# Fitting a minibinder to a Bacillales glyoxalase

The binder covers a varied surface of glyoxalase from Bacillales: a largely nonpolar patch of strand and loops, bordered by helices and by a polar loop with acidic side chains. The binder has 63 residues and meets this surface mainly through its second and third helices. All structures and binding outcomes here are computed predictions, with no assay behind them.

Target sequence: MNMIKGLLHAQITIPTGAEKEARAFYCDVLGLEEVSKPASLIDREGFWLKAGDRTLFVGVSDTEGRNAYLSYEVANIDDMRERLQSYGILLKECKAIPDYERFECFDPFGNILEFIMPISAFTYCS

Starting binder: MSEEERAVAIFKKASDEELDEVYEQLLDGNQIPEIQGEEIDFRSRRVLRSFLRIRFERIRERQ

Here is the predicted structure of the unmutated complex.
């Protein structure tokens, strides 16, 4: 078997003082649930979000780093598109890849979010 | 004035429509769009972040 058991969580970075703004995007706009910091992993400013059965750490750092690019599987991509558009968030519609629909947007800090959903194999038979 | 300070001043004066046009250009891969006759270089992460935060703040104010 593989020595790596899986991904534990993902992390994105926001600047100092941006936690309220980040919650407005990730919790209010995207609808992610904030969860308590793990006691054994509390070592940095930020907050934790639940994304399905994994977590996302929104960490505070003033050091300029690479922007994150994370993919979020959604149950209904048309509903996610409509929700984001209702908040005025402009989307980049990406070419479908085999078996998936997807689009992208920015968060307010320059991180890229991809939203992606599996599609039926019969769609490709047309 | 720094490139970031110049850019922020332009963003703060821009209309919602001008900011939307810049955002669409960024999504299409143009990293040096024009706004109000000025070329702004979004390869600077500070400029990109300032733009996105200003635009998001305006979105929130409209809600």
């Amino acid at each position: 078997m593989n020595m790596i058991k899986g991904l534990l969580h993902a992390q994105i970075t926001i600047p100092t003082g941006a936690e309220k703004e980040a919650r407005a995007f990730y919790c209010d706009v995207l609808g992610l649930e904030e969860v308590s910091k793990p006691a054994s992993l509390i070592d940095r400013e930020g907050f934790w979000l639940k994304a399905g059965d994994r977590t996302l750490f929104v960490g505070v750092s003033d050091t300029e780093g690479r922007n994150a690019y994370l993919s979020y599987e959604v149950a209904n991509i048309d509903d996610m598109r409509e929700r984001l558009q209702s908040y005025g968030i402009l989307l980049k519609e990406c070419k479908a890849i085999p078996d998936y629909e997807r689009f992208e947007c920015f968060d307010p800090f320059g991180n890229i979010l991809e939203f992606i959903m599996p599609i039926s194999a019969f769609t490709y038979c047309s | 004035m720094s490139e970031e300070e110049r850019a922020v001043a332009i963003f703060k004066k821009a209309s919602d429509e001008e900011l939307d046009e810049v955002y669409e250009q960024l999504l299409d891969g143009n990293q040096i769009p024009e706004i109000q006759g000025e070329e702004i270089d979004f390869r600077s992460r500070r400029v990109l972040r300032s733009f996105l935060r200003i635009r998001f703040e305006r979105i929130r104010e409209r809600q």

Each round makes substitutions in the running best, initially the starting binder, and is compared with it. Substitutions carry forward only where stated.

## The nonpolar patch and its borders

Round 1. What happens on changing tyrosine 23 to phenylalanine in helix 2, with phenylalanine 56 to histidine and arginine 60 to glutamate in helix 3?

Prediction: The calculation strongly disfavors the variant. Binder Tyr23 loses the hydroxyl suited to its hydrogen bonds with the target backbone at Leu90 and Phe106, and a more polar ring replaces the one touching target Phe25, Val29 and Pro108. No reliable pose emerges, so the new contacts are unknown.

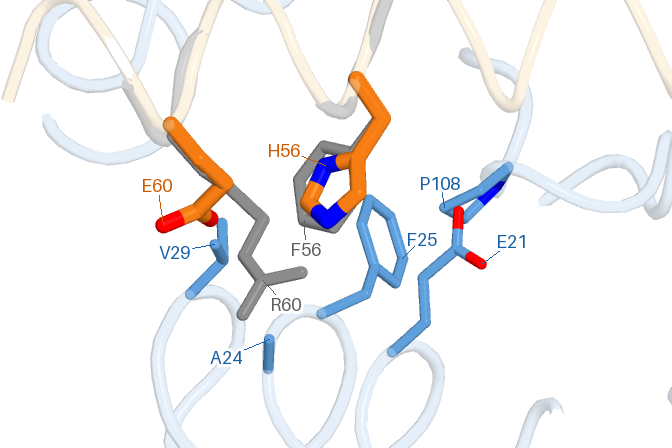
Phenylalanine 56 to histidine and arginine 60 to glutamate, overlaid on the earlier pose near target Glu21 and Phe25, with old side chains gray, new ones orange and target residues blue. Here and below, any dashes link polar atoms that lie close in one sampled model; the description keeps to bonds found in a majority of the models.

Round 2. How do leucine 52 to alanine and glutamate 57 to arginine, both in helix 3, fare?

Prediction: The pair is inferior by the score. Binder Ala52 touches target Pro108 and Phe109 but gives up leucine's contact with Phe106. Binder Arg57 gains a salt bridge to target Glu21, apparently too little compensation.

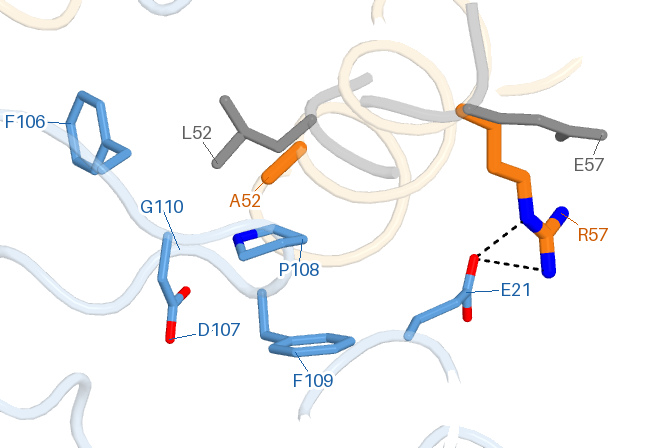
Leucine 52 to alanine and glutamate 57 to arginine, with target Glu21, Phe106 and Phe109.

Round 3. What follows from leucine 27 to glutamine in helix 2, plus leucine 48 to phenylalanine and phenylalanine 56 to leucine in helix 3?

Prediction: This design is far inferior by the score. In a shifted pose, binder Gln27 lacks leucine's packing against target Leu90 and Leu91, while binder Leu56 only grazes the surface. Those losses may outweigh the new ring's contacts with target Phe106, Phe109 and Gly110.

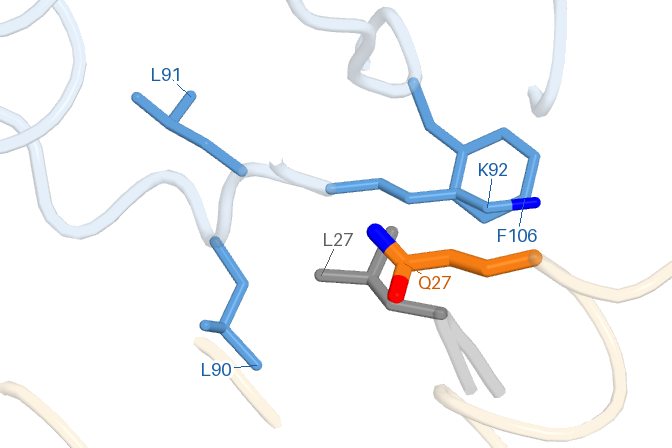
Leucine 27 to glutamine, with target Leu90, Lys92 and Phe106.

Round 4. What about arginine 45 to tyrosine and phenylalanine 56 to isoleucine, along helix 3?

Prediction: They are heavily disfavored by the calculation. The original arginine hydrogen-bonds to the backbone of target Gly65, which a rigid ring may struggle to reach, and isoleucine offers less packing surface than phenylalanine. The variant's placement is too uncertain to confirm either explanation.

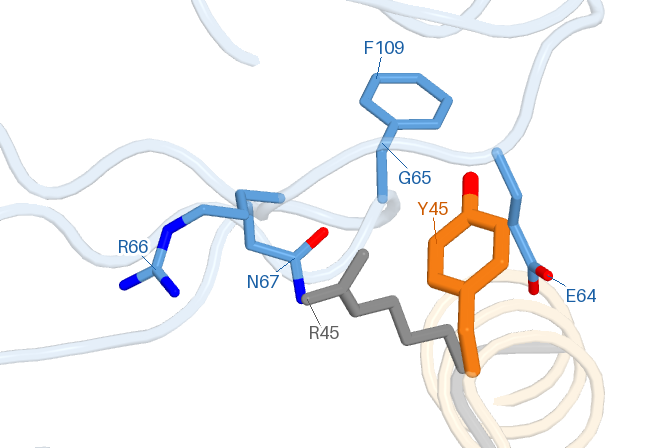
Arginine 45 to tyrosine, overlaid on the earlier pose beside target Glu64 and Gly65.

Round 5. How does the binder respond to tyrosine 23 to leucine, leucine 27 to methionine and, in helix 3, arginine 53 to alanine?

Prediction: By the score, it is much inferior. Binder Leu23 and Met27 still touch target Phe106, but tyrosine's hydrogen bonds disappear. Alanine also cannot replace arginine's salt bridge to target Glu21, so lost polar contacts plausibly contribute.

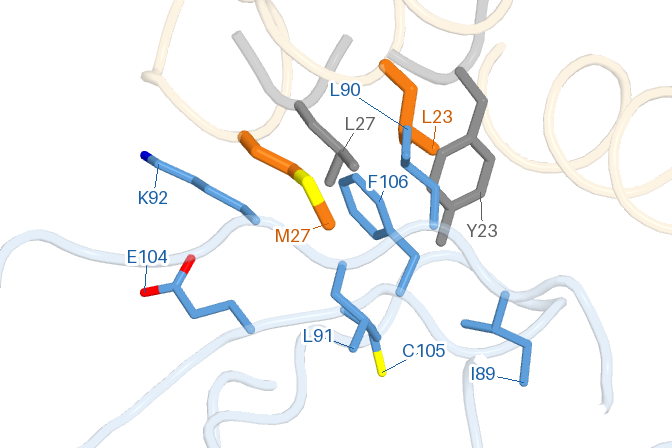
Leucine 27 to methionine and tyrosine 23 to leucine, with target Leu90, Lys92 and Phe106.

## Around target Leu90 and Phe109

Round 6. What comes of glutamate 24 to arginine in helix 2, together with leucine 48 to valine?

Prediction: The calculation favors the pair, and both enter the running best. Binder Arg24 only brushes target Leu90, where glutamate rests more fully, and valine loses leucine's already faint contacts. Neither explains the gain directly, although binder Leu26 and Ile59 now reach target Phe106 and Gly88, respectively.

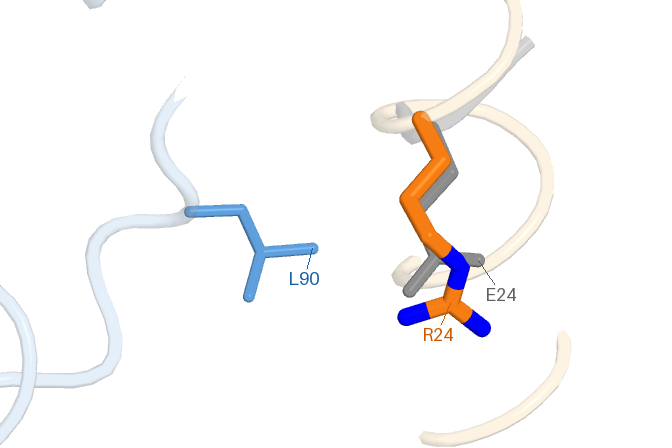
Glutamate 24 to arginine, beside target Leu90.

Round 7. Where do arginine 24 to leucine, leucine 52 to alanine and, in helix 3, arginine 55 to glutamine lead?

Prediction: The result is far superior by the score, and all three carry forward. Binder Leu24 lies against target Leu90 and Lys92, whose hydrocarbon portions suit leucine. Binder Ala52 meets target Phe109 instead of Phe106 and Pro108, while glutamine gives up arginine's hold on target Gly88 and Leu90. Binder Leu27 trades target Leu90 for Glu104, Cys105 and Ile112. Helix 2 may be better seated, though no single substitution can take the credit.

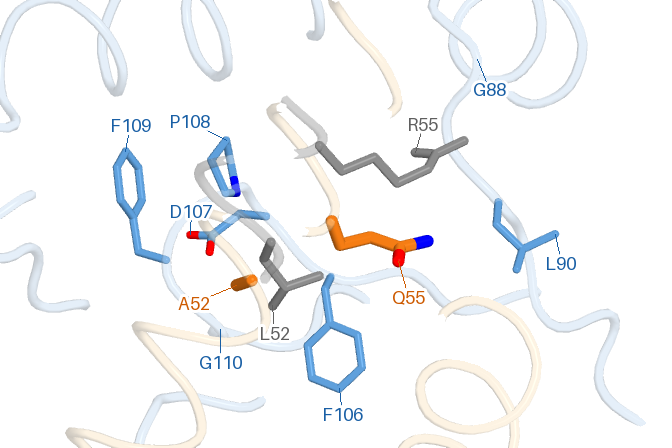
Leucine 52 to alanine and arginine 55 to glutamine, with target Gly88, Phe106 and Phe109.

## The polar loop and the strand face

Round 8. What is the effect of leucine 27 to asparagine, serine 44 to aspartate just before helix 3, and arginine 45 to lysine?

Prediction: The set is strongly disfavored by the calculation. The binder adopts a different pose, without leucine's strand packing or serine's hydrogen bond to target Glu64. Also gone are arginine's hydrogen bonds to target Thr13, Asn67 and the polar loop's backbone. Aspartate may additionally repel that acidic loop.

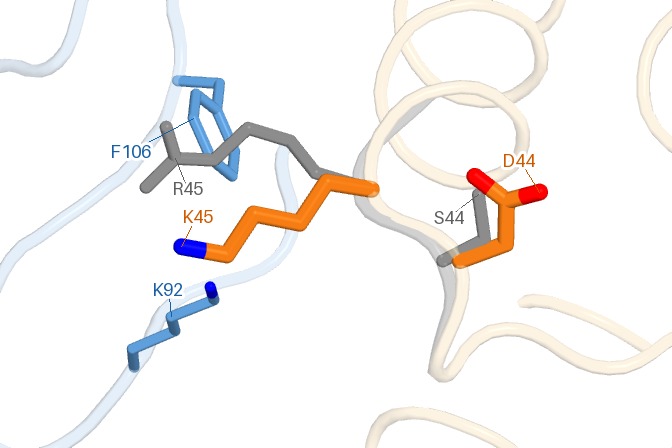
Arginine 45 to lysine and serine 44 to aspartate, with the old binder overlaid on the new pose near target Lys92 and Phe106.

Round 9. How do leucine 26 to lysine in helix 2, arginine 45 to lysine and the terminal glutamine 63 to valine compare?

Prediction: They are far inferior by the score. Binder position 26 keeps touching target Phe106, but valine loses glutamine's hydrogen bond to the backbone of target Tyr87. Binder Lys45 merely skims the polar loop, suggesting that positive charge cannot stand in for arginine's broad array of hydrogen-bond donors.

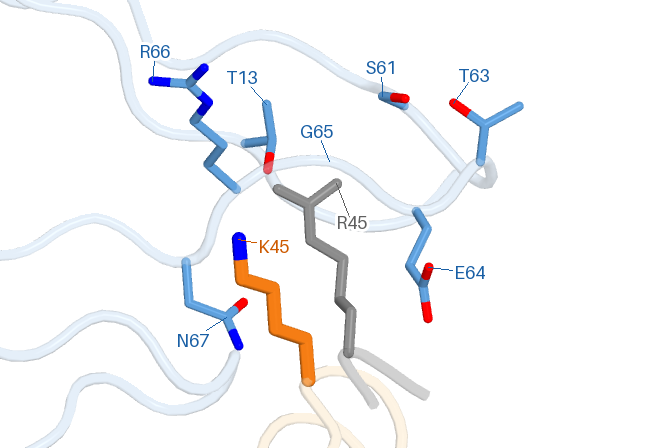
Arginine 45 to lysine, with target Thr13, Glu64, Gly65 and Asn67.

Round 10. What if leucine 27 to glutamine accompanies arginine 53 to lysine and arginine 60 to leucine?

Prediction: The calculation disfavors this by a wide margin. A polar amide replaces the leucine beside target Phe106 and Ile112, and binder position 60 loses the charge that pairs with target Glu21. Binder Arg53 has little contact to lose. Without a dependable pose, the cause remains uncertain.

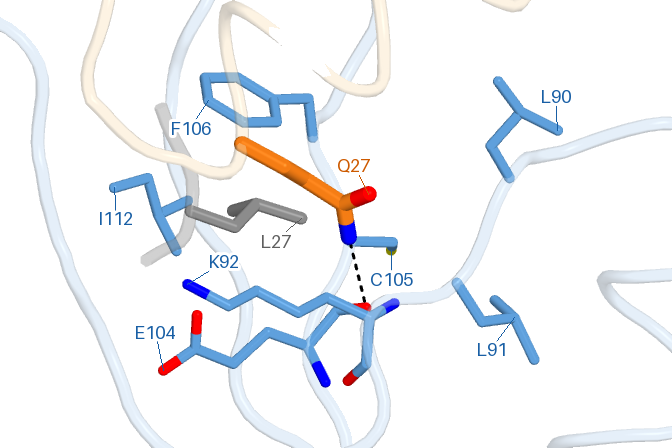
Leucine 27 to glutamine, with target Cys105, Phe106 and Ile112.

Round 11. How does helix 3 take arginine 46 to glutamate, arginine 49 to glutamate and arginine 60 to leucine?

Prediction: The design is greatly inferior by the score. In the running best, Arg46 and Arg60 form salt bridges with target Glu64 and Glu21, while binder Arg49 hydrogen-bonds to target Thr13 and the Ser61 backbone. Glutamates probably repel the acidic loop, though the variant cannot be placed with confidence.

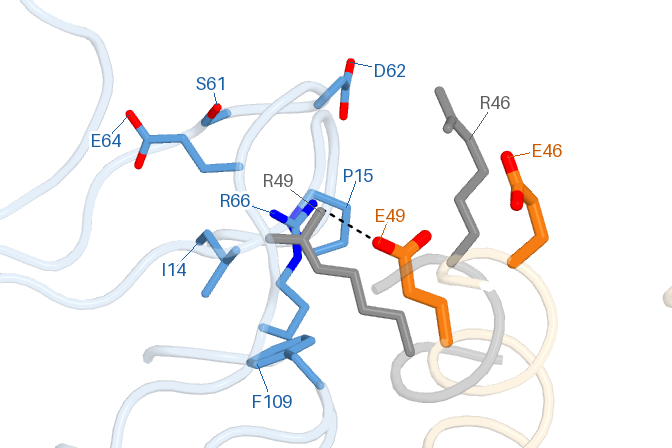
Arginine 49 to glutamate and arginine 46 to glutamate, with target Ser61, Asp62 and Glu64.

Round 12. What results from leucine 27 to tyrosine and valine 48 to histidine?

Prediction: Together they are sharply disfavored by the calculation. Leucine fits against the target's strands and valine against target Gly110. Larger, more polar rings may fit these spots poorly, but there is no trustworthy pose to show it.

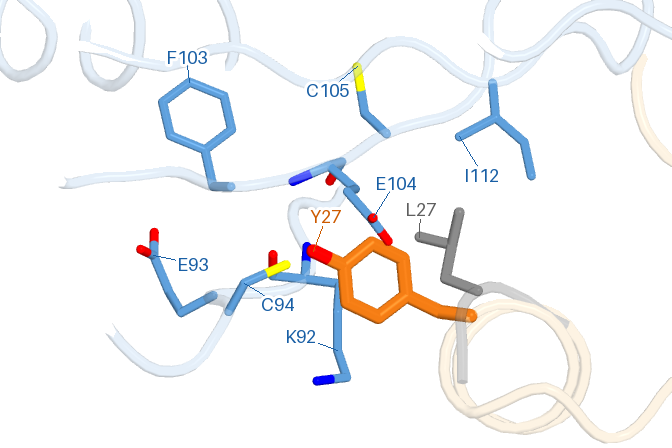
Leucine 27 to tyrosine, overlaid on the earlier pose near target Lys92, Glu104 and Ile112.

## Along the two contact helices

Round 13. What do alanine 52 to leucine, phenylalanine 56 to leucine and isoleucine 59 to leucine do in helix 3?

Prediction: The variant is about level by the score, so the running best stays. Binder position 56 loses its packing around target Phe25 and Pro108. However, binder Leu52 reaches target Phe106 and Pro108, and binder Leu59 extends beyond target Gly88 to Ile89 and Leu90, perhaps making up for the missing ring.

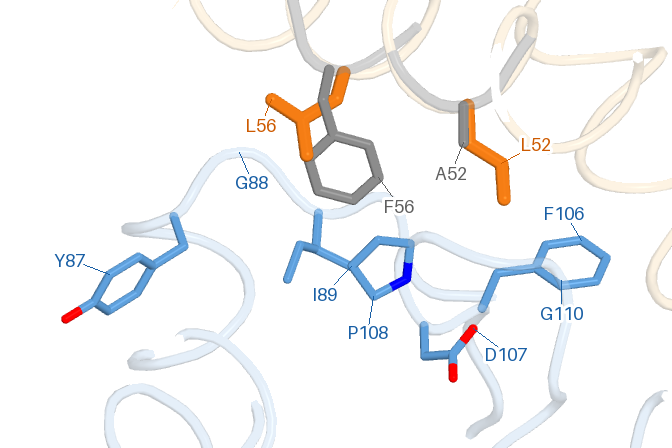
Phenylalanine 56 to leucine and alanine 52 to leucine, with the old binder overlaid on the new pose near target Ile89, Phe106 and Pro108.

Round 14. What about aspartate 28 to glycine in helix 2, with arginine 45 to alanine and arginine 46 to tyrosine?

Prediction: The calculation disfavors the combination. Binder positions 28 and 46 lose their salt bridges to target Lys92 and Glu64. Alanine still touches target Gly65 but lacks arginine's hydrogen bonds, so the decline plausibly reflects missing polar partners.

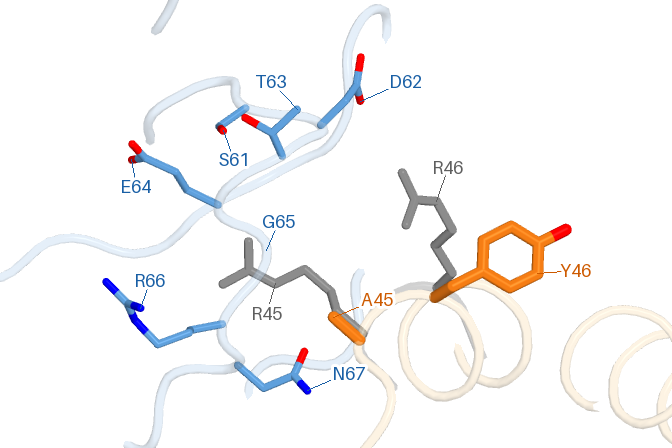
Arginine 45 to alanine and arginine 46 to tyrosine, with target Glu64, Gly65 and Asn67.

Round 15. How do leucine 24 to glutamate, valine 48 to leucine and alanine 52 to leucine perform?

Prediction: Restoring these starting residues is far inferior by the score. Glutamate scarcely reaches target Leu90 and Lys92, forfeiting leucine's packing. Binder Leu48 keeps contact with target Gly110, and binder Leu52 exchanges target Phe109 for Phe106. The added bulk may unsettle helix 3 here, since nearby hydrogen bonds to target Thr13 and Glu64 vanish.

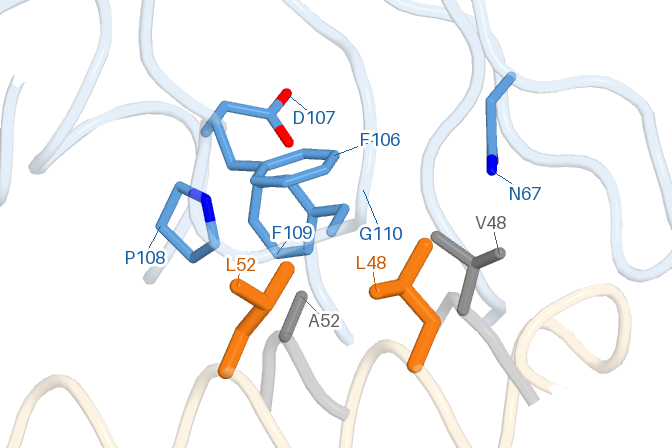
Alanine 52 to leucine and valine 48 to leucine, with target Phe106, Phe109 and Gly110.

Round 16. What follows from leucine 26 to phenylalanine, arginine 49 to lysine and, late in helix 3, arginine 62 to glutamate?

Prediction: This trio is heavily disfavored by the calculation. The new ring touches target Ile112 as well as Phe106, and binder position 62 has no lasting contact either way. Lysine loses arginine's hydrogen bonds and its packing against target Ile14 and Pro15, a likely but unisolated cause.

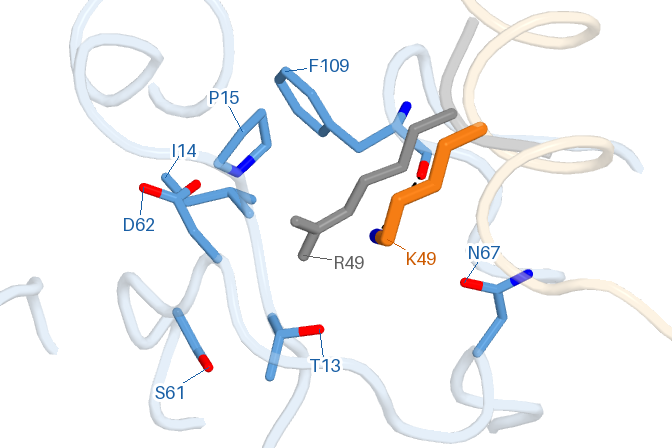
Arginine 49 to lysine, with target Thr13, Ile14, Pro15 and Ser61.

Round 17. How does helix 2 respond to aspartate 20 to glutamate and leucine 27 to alanine?

Prediction: By the score, the variant is much inferior. Glutamate hardly touches target Leu90, where aspartate rests, and alanine retains only target Lys92 among leucine's partners. The pose shifts, suggesting that a methyl group is too short to anchor the helix on the strands.

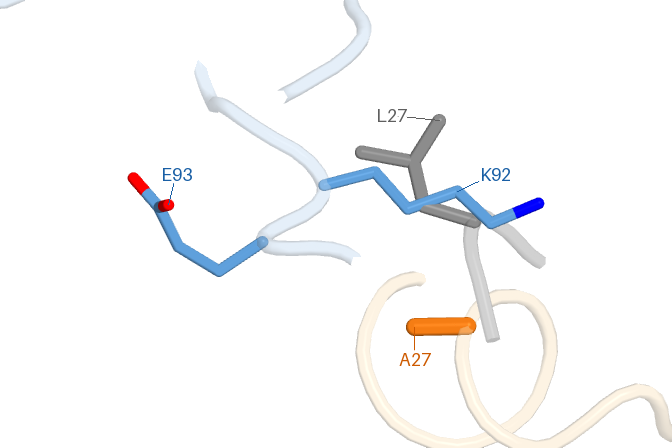
Leucine 27 to alanine, with the old binder overlaid on the new pose near target Lys92 and Glu93.

## The whole interface

The overall best is the round 7 design, far superior to the start by the score and with a confidently predicted interface. It differs from the start at Leu24, Val48, Ala52 and Gln55.

Final binder: MSEEERAVAIFKKASDEELDEVYLQLLDGNQIPEIQGEEIDFRSRRVVRSFARIQFERIRERQ

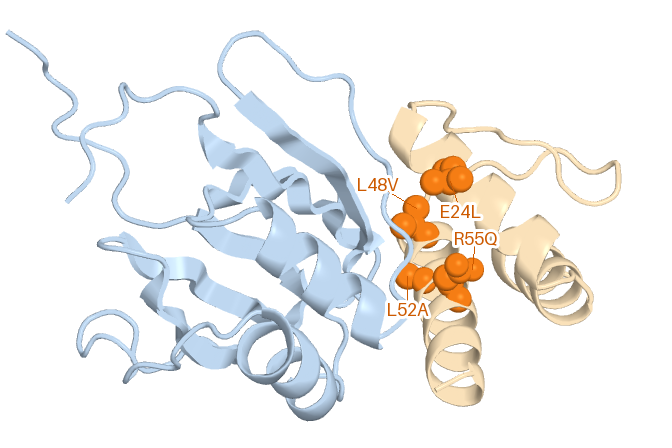
The final complex, with the target pale blue, the binder pale orange and side chains that differ from the start as orange spheres.

On helix 2, the predictions favor leucine at position 27 against target Phe106 and Ile112, leucine at 24 against target Leu90 and Lys92, and tyrosine at 23 to hydrogen-bond with the target backbone. Every variant replacing binder Leu27 is strongly disfavored, though always alongside other substitutions.

On helix 3, they favor compact Val48 and Ala52 combined with Phe56, whose ring covers target Phe25, Ile89 and Pro108. These binder positions seem interdependent: Ala52 appears in both favored and disfavored variants, and Leu56 is tolerated alongside leucines at 52 and 59.

Around this core, the predictions favor arginines at binder positions 45 and 49 for hydrogen bonding, with binder Asp28, Arg46 and Arg60 opposite target Lys92, Glu64 and Glu21. They argue against lysine at 45 or 49, acidic side chains facing the acidic loop, and a tiny, polar or aromatic residue at 27.